The target is S-adenosylmethionine decarboxylase proenzyme from a Rhodospirillaceae bacterium: MTGYLEDAQMVVIQPQVLAVDAANEDLLPKDYFKSRDGVRFAGSHLLLDMWGAAHLDNPDLLGQAIRGAVKAAEATLLHLHLHHFSPYGGVSGVAVLAESHISVHTWPEHGFAAFDIFMCGAAEPALAAAALREALSPSRIELTEQRRGILPAIAVAEPSR

The starting design is a 63-residue minibinder: VTELHETSDNGDEISATIDDNDNPTLRTIYDIDPDDPDQPRAPMQFYDVRRDDDGRWYIEQVI

This is the structural model for those sequences.
Amino acid sequence: MTGYLEDAQMVVIQPQVLAVDAANEDLLPKDYFKSRDGVRFAGSHLLLDMWGAAHLDNPDLLGQAIRGAVKAAEATLLHLHLHHFSPYGGVSGVAVLAESHISVHTWPEHGFAAFDIFMCGAAEPALAAAALREALSPSRIELTEQRRGILPAIAVAEPSR
Amino acid sequence: VTELHETSDNGDEISATIDDNDNPTLRTIYDIDPDDPDQPRAPMQFYDVRRDDDGRWYIEQVI
Repeated sequence: MTGYLEDAQMVVIQPQVLAVDAANEDLLPKDYFKSRDGVRFAGSHLLLDMWGAAHLDNPDLLGQAIRGAVKAAEATLLHLHLHHFSPYGGVSGVAVLAESHISVHTWPEHGFAAFDIFMCGAAEPALAAAALREALSPSRIELTEQRRGILPAIAVAEPSR
Repeated sequence: VTELHETSDNGDEISATIDDNDNPTLRTIYDIDPDDPDQPRAPMQFYDVRRDDDGRWYIEQVI
């Protein structure tokens, strides 16, 4: 049930970048910590399990899928390595990103792929997961998300000055 | 420990566990059932765990 607008009781959550970000820029090239609802953390870590996926024995198509996922997440690819164990076997690999990484291991014999998507900063790992779904056409996805490196203080509770 | 469970309008099964340090773990199951093979594939929806003004946890669609 959506649309409880009749009483005009709106809770407006406006994420704002506090002035503290300017000082953090002096220590780091970019703010690589994420902030969500006043909680600061290093990054979002997605475990993306795909069942019934296609192209799992094809390192060229998997490489294209990973490059597309990096672009969709607005991340920056630094290095991509994929190892194909045999002509019809699985692929294992890693994309090193400015924002951390995407890793993969496939079992073509089971139609199964395990992706590991870890992104800090402004990158959106959910959009990488969506791009991988479109590229590999799984019949089932099990997605786990964990925030990594949660700091004990929130920006709202710790005024910058 | 707090545990949350929801089923979305698309049939996604969402569960969240918030540990004693307020660290959430979110799990979503997307099951593409071919019962209606003519139905186009819905866009992937994403969820988050949020805390209201009373300190209660809830699941919200964010994308």

The site is the edge of a target strand running from Ser139 to Arg147, together with the neighbouring helix that bears Ala126, Ala129, Ala130 and Arg133. The binder's third strand pairs with that edge through backbone hydrogen bonds. Its fourth strand and the preceding loop cover the hydrophobic surface between the target's strand and helix, and reach the target's Arg36 and Asp37. All structures and outcomes described here are computed predictions, and none has been tested experimentally.

## Step 1: D48E

Binder Asp48, on the fourth strand, forms salt bridges with target Arg36 and Arg147, close to the like charge of target Asp37. When introduced into this binder, D48E has no appreciable effect on predicted binding. The glutamate keeps Arg36 and avoids Asp37 but gives up Arg147, so relief and loss may cancel. The starting sequence remains the working design.

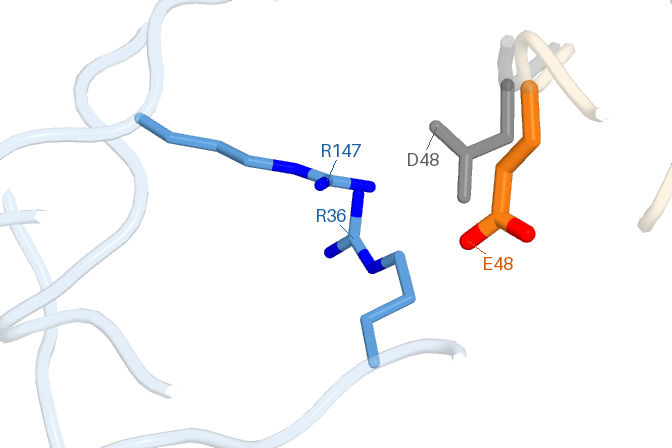
D48E beside target Arg36 and Arg147, with the old side chain in gray, the new one in orange and target residues in blue. The close-ups each come from a single predicted structure, whose polar contacts are dashed; the discussion ignores those that don't recur across predictions.

## Step 2: R41N/F46L

Arg41, in the binder's helix, lies against target Arg133 and Ser137 and hydrogen-bonds to the Pro138 backbone. Binder Phe46, on the fourth strand, covers target Ala126, Ala130 and Leu143. In the modelled complex, R41N/F46L binds about as favorably as the working design and is not kept.

Asn41 makes no lasting contact and Leu46 holds only Ala126. Less repulsion from Arg133, and a new backbone hydrogen bond from binder Arg51 to target Asp37, may offset the lost packing.

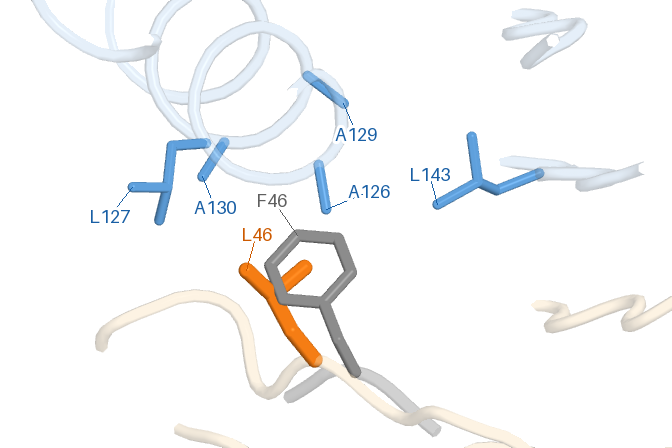
F46L among target Ala126, Leu127, Ala129, Ala130 and Leu143.

## Step 3: P34K/D35S

Pro34 and Asp35 sit in the loop after the binder's third strand, neither in steady contact with the target. P34K/D35S gives a stronger predicted binder, and both changes enter the working design.

Lys34 hydrogen-bonds to the backbone of target Ser137 and rests on Ser139, while Ser35 stays free. The new contacts may explain the gain, but so might removing a rigid proline or a negative charge from the loop.

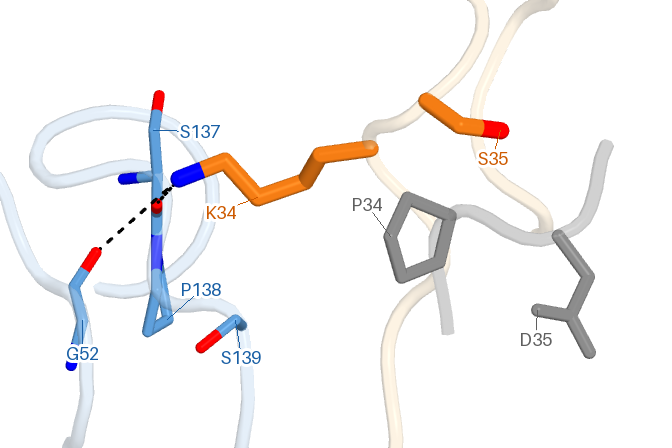
P34K/D35S near target Gly52, Ser137, Pro138 and Ser139, with the old binder superposed on the new pose.

## Step 4: Y30F/I63F

Binder Tyr30 pairs its backbone with target Ile141 and lays its ring against Ile141 and Leu143. The binder's terminal Ile63 only grazes target Ala126 and Leu127. Introducing Y30F/I63F greatly impairs predicted binding, and the pair is dropped.

Phe30 keeps the tyrosine's contacts, and Phe63 settles against target Glu124, Ala126 and Leu127. Elsewhere, binder Asp31 loses its salt bridge to target Arg140, and binder Lys34 leaves Ser139. The larger terminal residue may shift the binder, or the missing hydroxyl may matter.

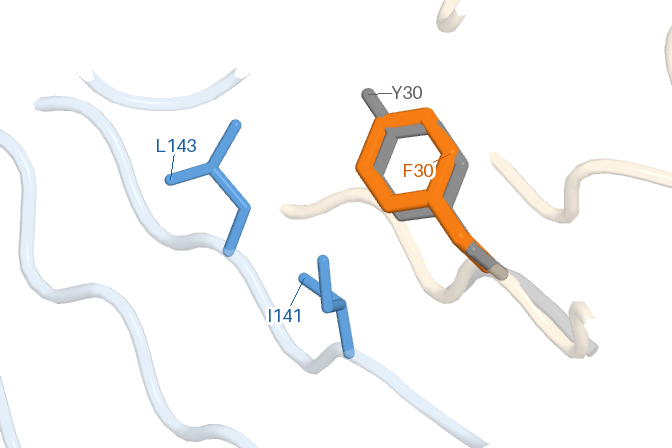
Y30F against target Ile141 and Leu143, with the old binder superposed on the new pose.

## Step 5: M44L

Met44 reaches from a binder loop to target Ala129, Ala130, Arg133 and Ile141, spanning helix and strand. The M44L variant is computed to bind less favorably than the working design, so methionine stays. Leucine retains Arg133 and Ile141 but misses the alanines, probably because its shorter, branched side chain cannot follow the same path.

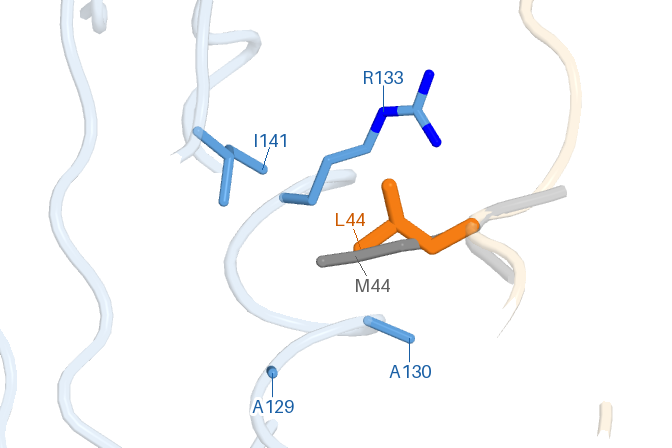
M44L among target Ala129, Ala130, Arg133 and Ile141, with the old binder superposed on the new pose.

## Step 6: L26Y/R41K

Binder Leu26, on the third strand, pairs backbone to backbone with target Glu145. Binder Arg41, still near target Arg133, now forms a salt bridge with Glu134. L26Y/R41K leaves a weaker predicted binder and is set aside.

Tyr26 keeps the pairing, leans on Glu145 and hydrogen-bonds to target Arg147, while Lys41 preserves the arginine's charge interactions. These contacts do not explain the decline.

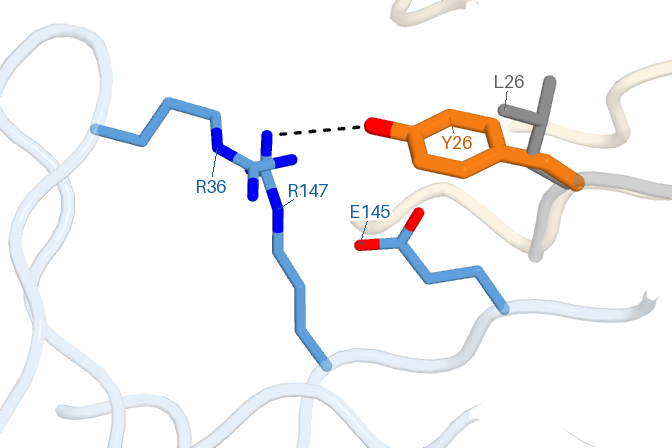
L26Y near target Arg36, Glu145 and Arg147.

## Step 7: L26F/A42V

Both binder residues engage the target through their backbones, Leu26 with Glu145 and the loop residue Ala42 with Arg133. In this binder, L26F/A42V is predicted to impair binding, and neither change is retained.

Those hydrogen bonds survive and Phe26 adds packing against Glu145. However, binder Asp31, Lys34 and Phe46 lose contacts with target Arg140, Ser139 and Ala129, respectively. Extra bulk at either position may disturb how the binder sits.

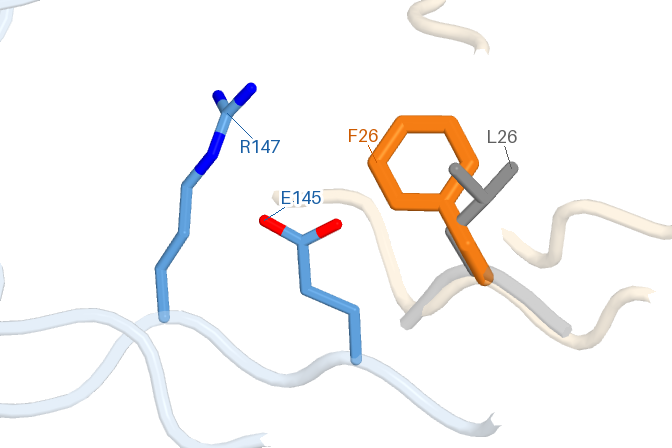
L26F beside target Glu145 and Arg147.

## Step 8: M44Q

This change puts a polar amide where binder Met44 meets target Ala129, Ala130, Arg133 and Ile141. In the modelled complex, M44Q binds far less favorably than the working design and is discarded.

Gln44 touches only Ala130 and Arg133, and nearby binder Phe46 loses target Ala129 and Leu143. Taken with the leucine result, this suggests that the site needs both methionine's reach and its nonpolar character.

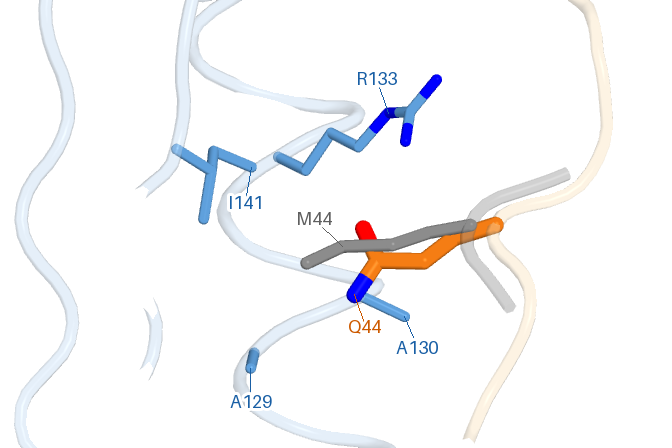
M44Q among target Ala129, Ala130, Arg133 and Ile141, with the old binder superposed on the new pose.

## Step 9: Y47F

Tyr47, on the binder's fourth strand, makes only glancing contact with target Glu145. Y47F leaves a roughly equal predicted binder, and the working design keeps tyrosine. Phenylalanine is just as peripheral, so the hydroxyl seems to contribute little.

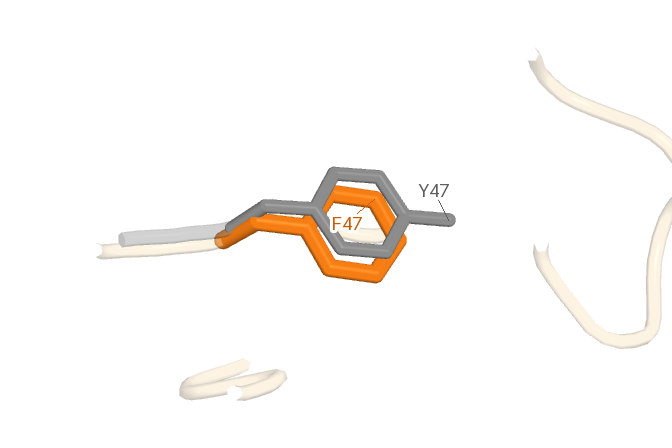
Y47F, with no target residue near enough to be drawn.

## Step 10: P40V

Pro40 lies in the binder's helix and has no persistent target contact. Introducing P40V improves predicted binding, and the change is carried forward.

The backbones of binder Val40 and Gln39 now hydrogen-bond to target Arg133, and binder Arg27 gains a hydrogen bond to target Thr144. Since the local gains involve the main chain, removing proline's constraint may matter more than adding valine's side chain.

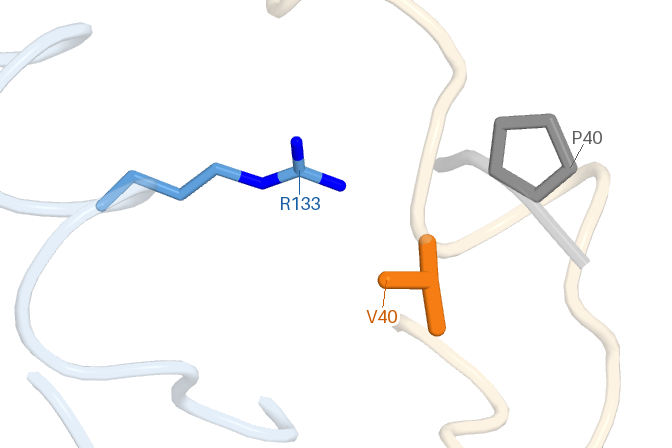
P40V beside target Arg133, with the old binder superposed on the new pose.

## Step 11: R27L/I32R

On the binder's third strand, Arg27 forms a salt bridge with target Glu142 and a hydrogen bond with Thr144, while Ile32 pairs with and rests against target Ser139. The R27L/I32R variant is modelled as binding far less favorably than the working design and is rejected.

It cannot be placed reliably on the target, so its contacts are unknown. Losing the salt bridge could be responsible, as could placing a positive charge near target Arg133 and Arg140.

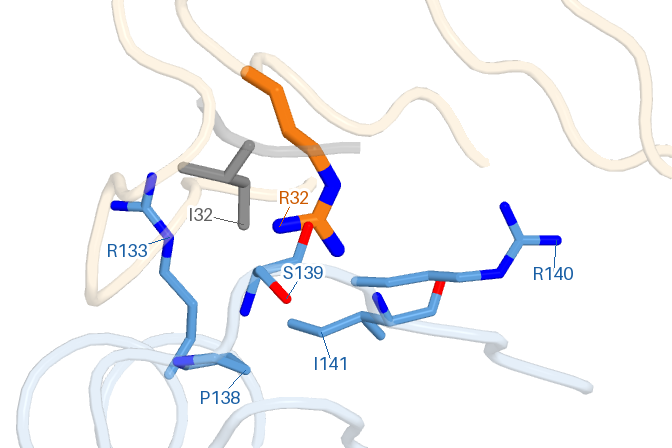
I32R near target Arg133 and Pro138 through Ile141, with the variant superposed on the earlier design's pose.

## Step 12: K34M/F46L

Binder Lys34 now hydrogen-bonds to the backbones of target Gly52 and Ser137 and touches Ser139. Binder Phe46 covers target Ala126, Ala129, Ala130 and Leu143. K34M/F46L leaves predicted binding about level and is not adopted.

Met34 keeps only Ser139, and Leu46 only Ala126. As in the earlier Leu46 variant, the backbone of binder Arg51 gains a hydrogen bond to target Asp37, which may compensate.

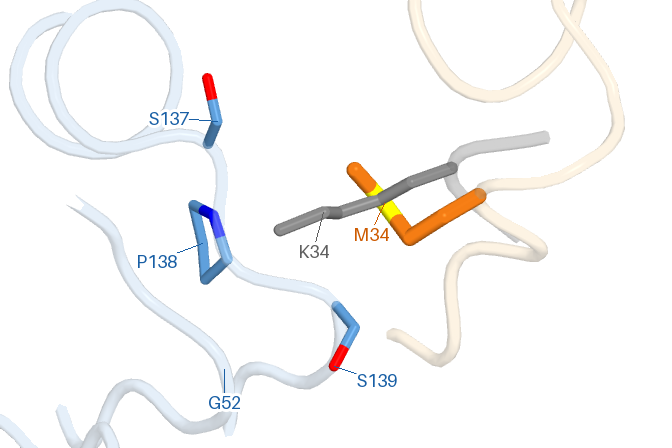
K34M near target Gly52, Ser137, Pro138 and Ser139.

## Step 13: K34L

This change removes the amine that links binder Lys34 to target Gly52 and Ser137. On its own, K34L has essentially no effect on predicted binding, and lysine stays. Leucine lies against target Pro138 and Ser139, and binder Arg50 adds packing against target Asp37. The lysine's hydrogen bonds therefore appear replaceable.

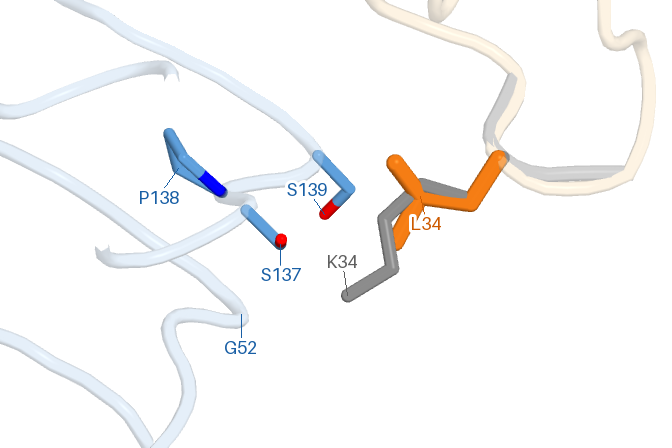
K34L near target Gly52, Ser137, Pro138 and Ser139.

## Step 14: R27L

Binder Arg27, the partner of target Glu142 and Thr144, is now changed alone. In the computed complex, R27L binds far less favorably than the working design, which keeps arginine.

Again no trustworthy pose emerges. Leucine can supply neither the salt bridge nor the hydrogen bond, which may help hold the paired strands in register. R27L is enough to account for the result of step 11, leaving the effect of I32R unresolved.

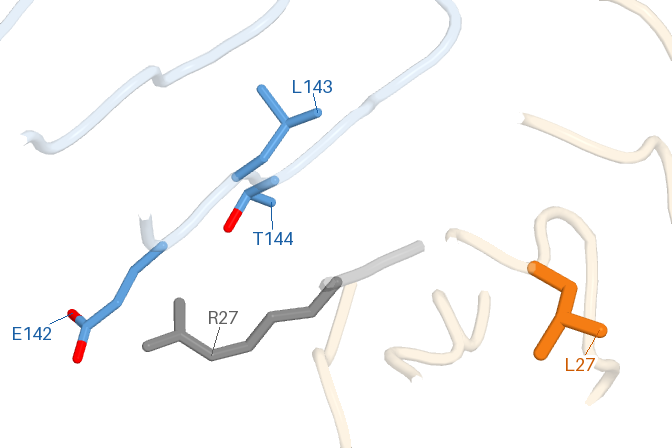
R27L opposite target Glu142, Leu143 and Thr144, with the variant superposed on the earlier design's pose.

## Step 15: T25S/Y30A

On the binder's third strand, Thr25 hydrogen-bonds to target Gln146, and Tyr30 covers target Ile141 and Leu143. T25S/Y30A leaves a weaker predicted binder and is not kept.

Ser25 merely brushes target Glu145 and Gln146, and Ala30 retains only its backbone pairing. Binder Ile29 and Ile32 pick up contacts with target Glu142 and Ile141, respectively, apparently too little to replace the lost ring, the lost hydrogen bond or both.

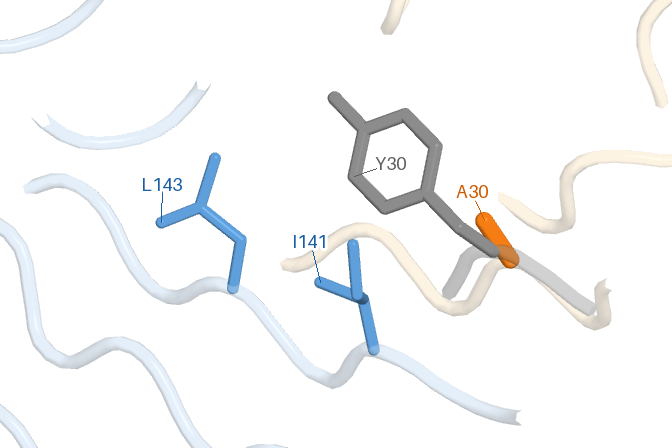
Y30A against target Ile141 and Leu143.

## Step 16: D31Q/R50M

Binder Asp31, on the third strand, and Arg50, on the fourth, form salt bridges with target Arg140 and Asp37, respectively. Introducing D31Q/R50M makes little difference to predicted binding, so the working design stands.

Gln31 still lies against Arg140, while Met50 hardly reaches Asp37. These ion pairs may be worth little, as is common where water competes for the charges.

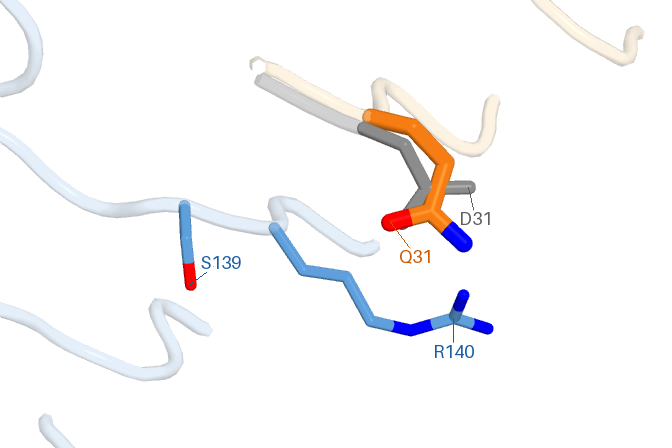
D31Q beside target Ser139 and Arg140.

## Step 17: F46W/Y47A

Binder Phe46 sits on target Ala126, Ala129, Ala130 and Leu143, while its neighbour Tyr47 skims target Glu145. The F46W/Y47A variant is predicted to bind far less favorably than the working design and is dropped.

Trp46 holds only Ala126 and Leu143, and binder Met44 loses Ala129. The indole may be too large for this surface, or removing the Tyr47 ring may loosen the binder's own sheet.

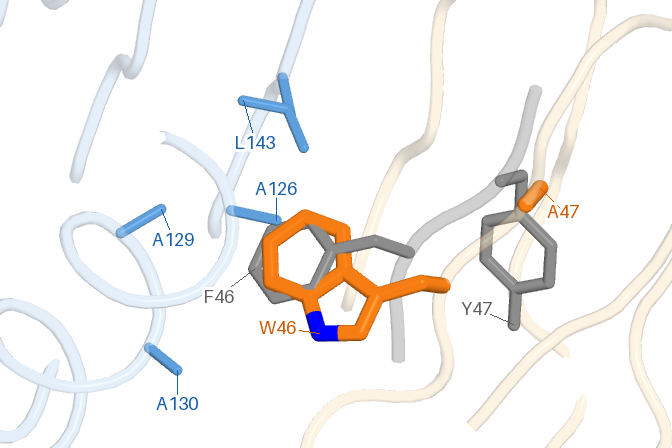
F46W/Y47A near target Ala126, Ala129, Ala130 and Leu143, with the old binder superposed on the new pose.

## The final design

The best design of the run carries P34K/D35S/P40V. It has a confidently modelled interface and is predicted to bind far better than the start.

Its sequence is: VTELHETSDNGDEISATIDDNDNPTLRTIYDIDKSDPDQVRAPMQFYDVRRDDDGRWYIEQVI

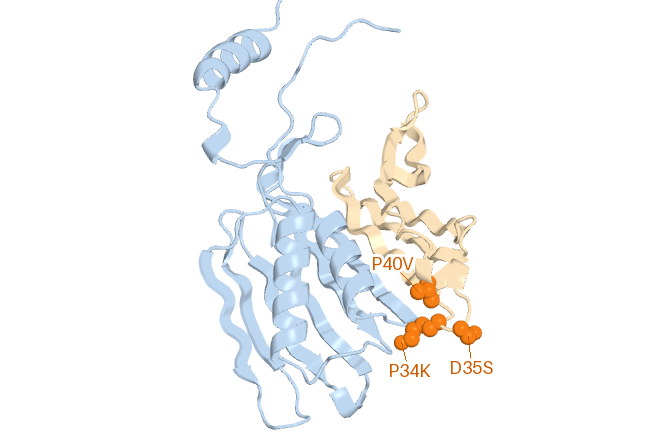
The whole final complex, with the target in pale blue, the binder in pale orange and the side chains of P34K/D35S/P40V as orange spheres.

## What this target wants

The predictions favor a binder strand that pairs with target Ser139, Ile141, Leu143 and Glu145, here through the backbones of binder residues 32, 30, 28 and 26. The clearest side-chain requirement along it is binder Arg27, facing target Glu142 and Thr144, where leucine is very costly. Tyr30 and Leu26 are also worth keeping, although their replacements fare poorly only in the company of other changes and are never tested alone.

Between the target's helix and strand, the models favor a long, flexible, nonpolar side chain at binder position 44, with methionine ahead of leucine and far ahead of glutamine. Phenylalanine suits position 46 and leucine appears tolerated, but tryptophan combined with alanine at 47 is best avoided.

The predicted gains both come with the replacement of a binder proline. Valine at 40 appears to let the backbone engage target Arg133, and position 34 accepts lysine, leucine or methionine against target Ser139. The salt bridges of binder Asp31 and Arg50, the length of the acid at 48 and the hydroxyl at 47 seem to matter little, and offer the most room for variation.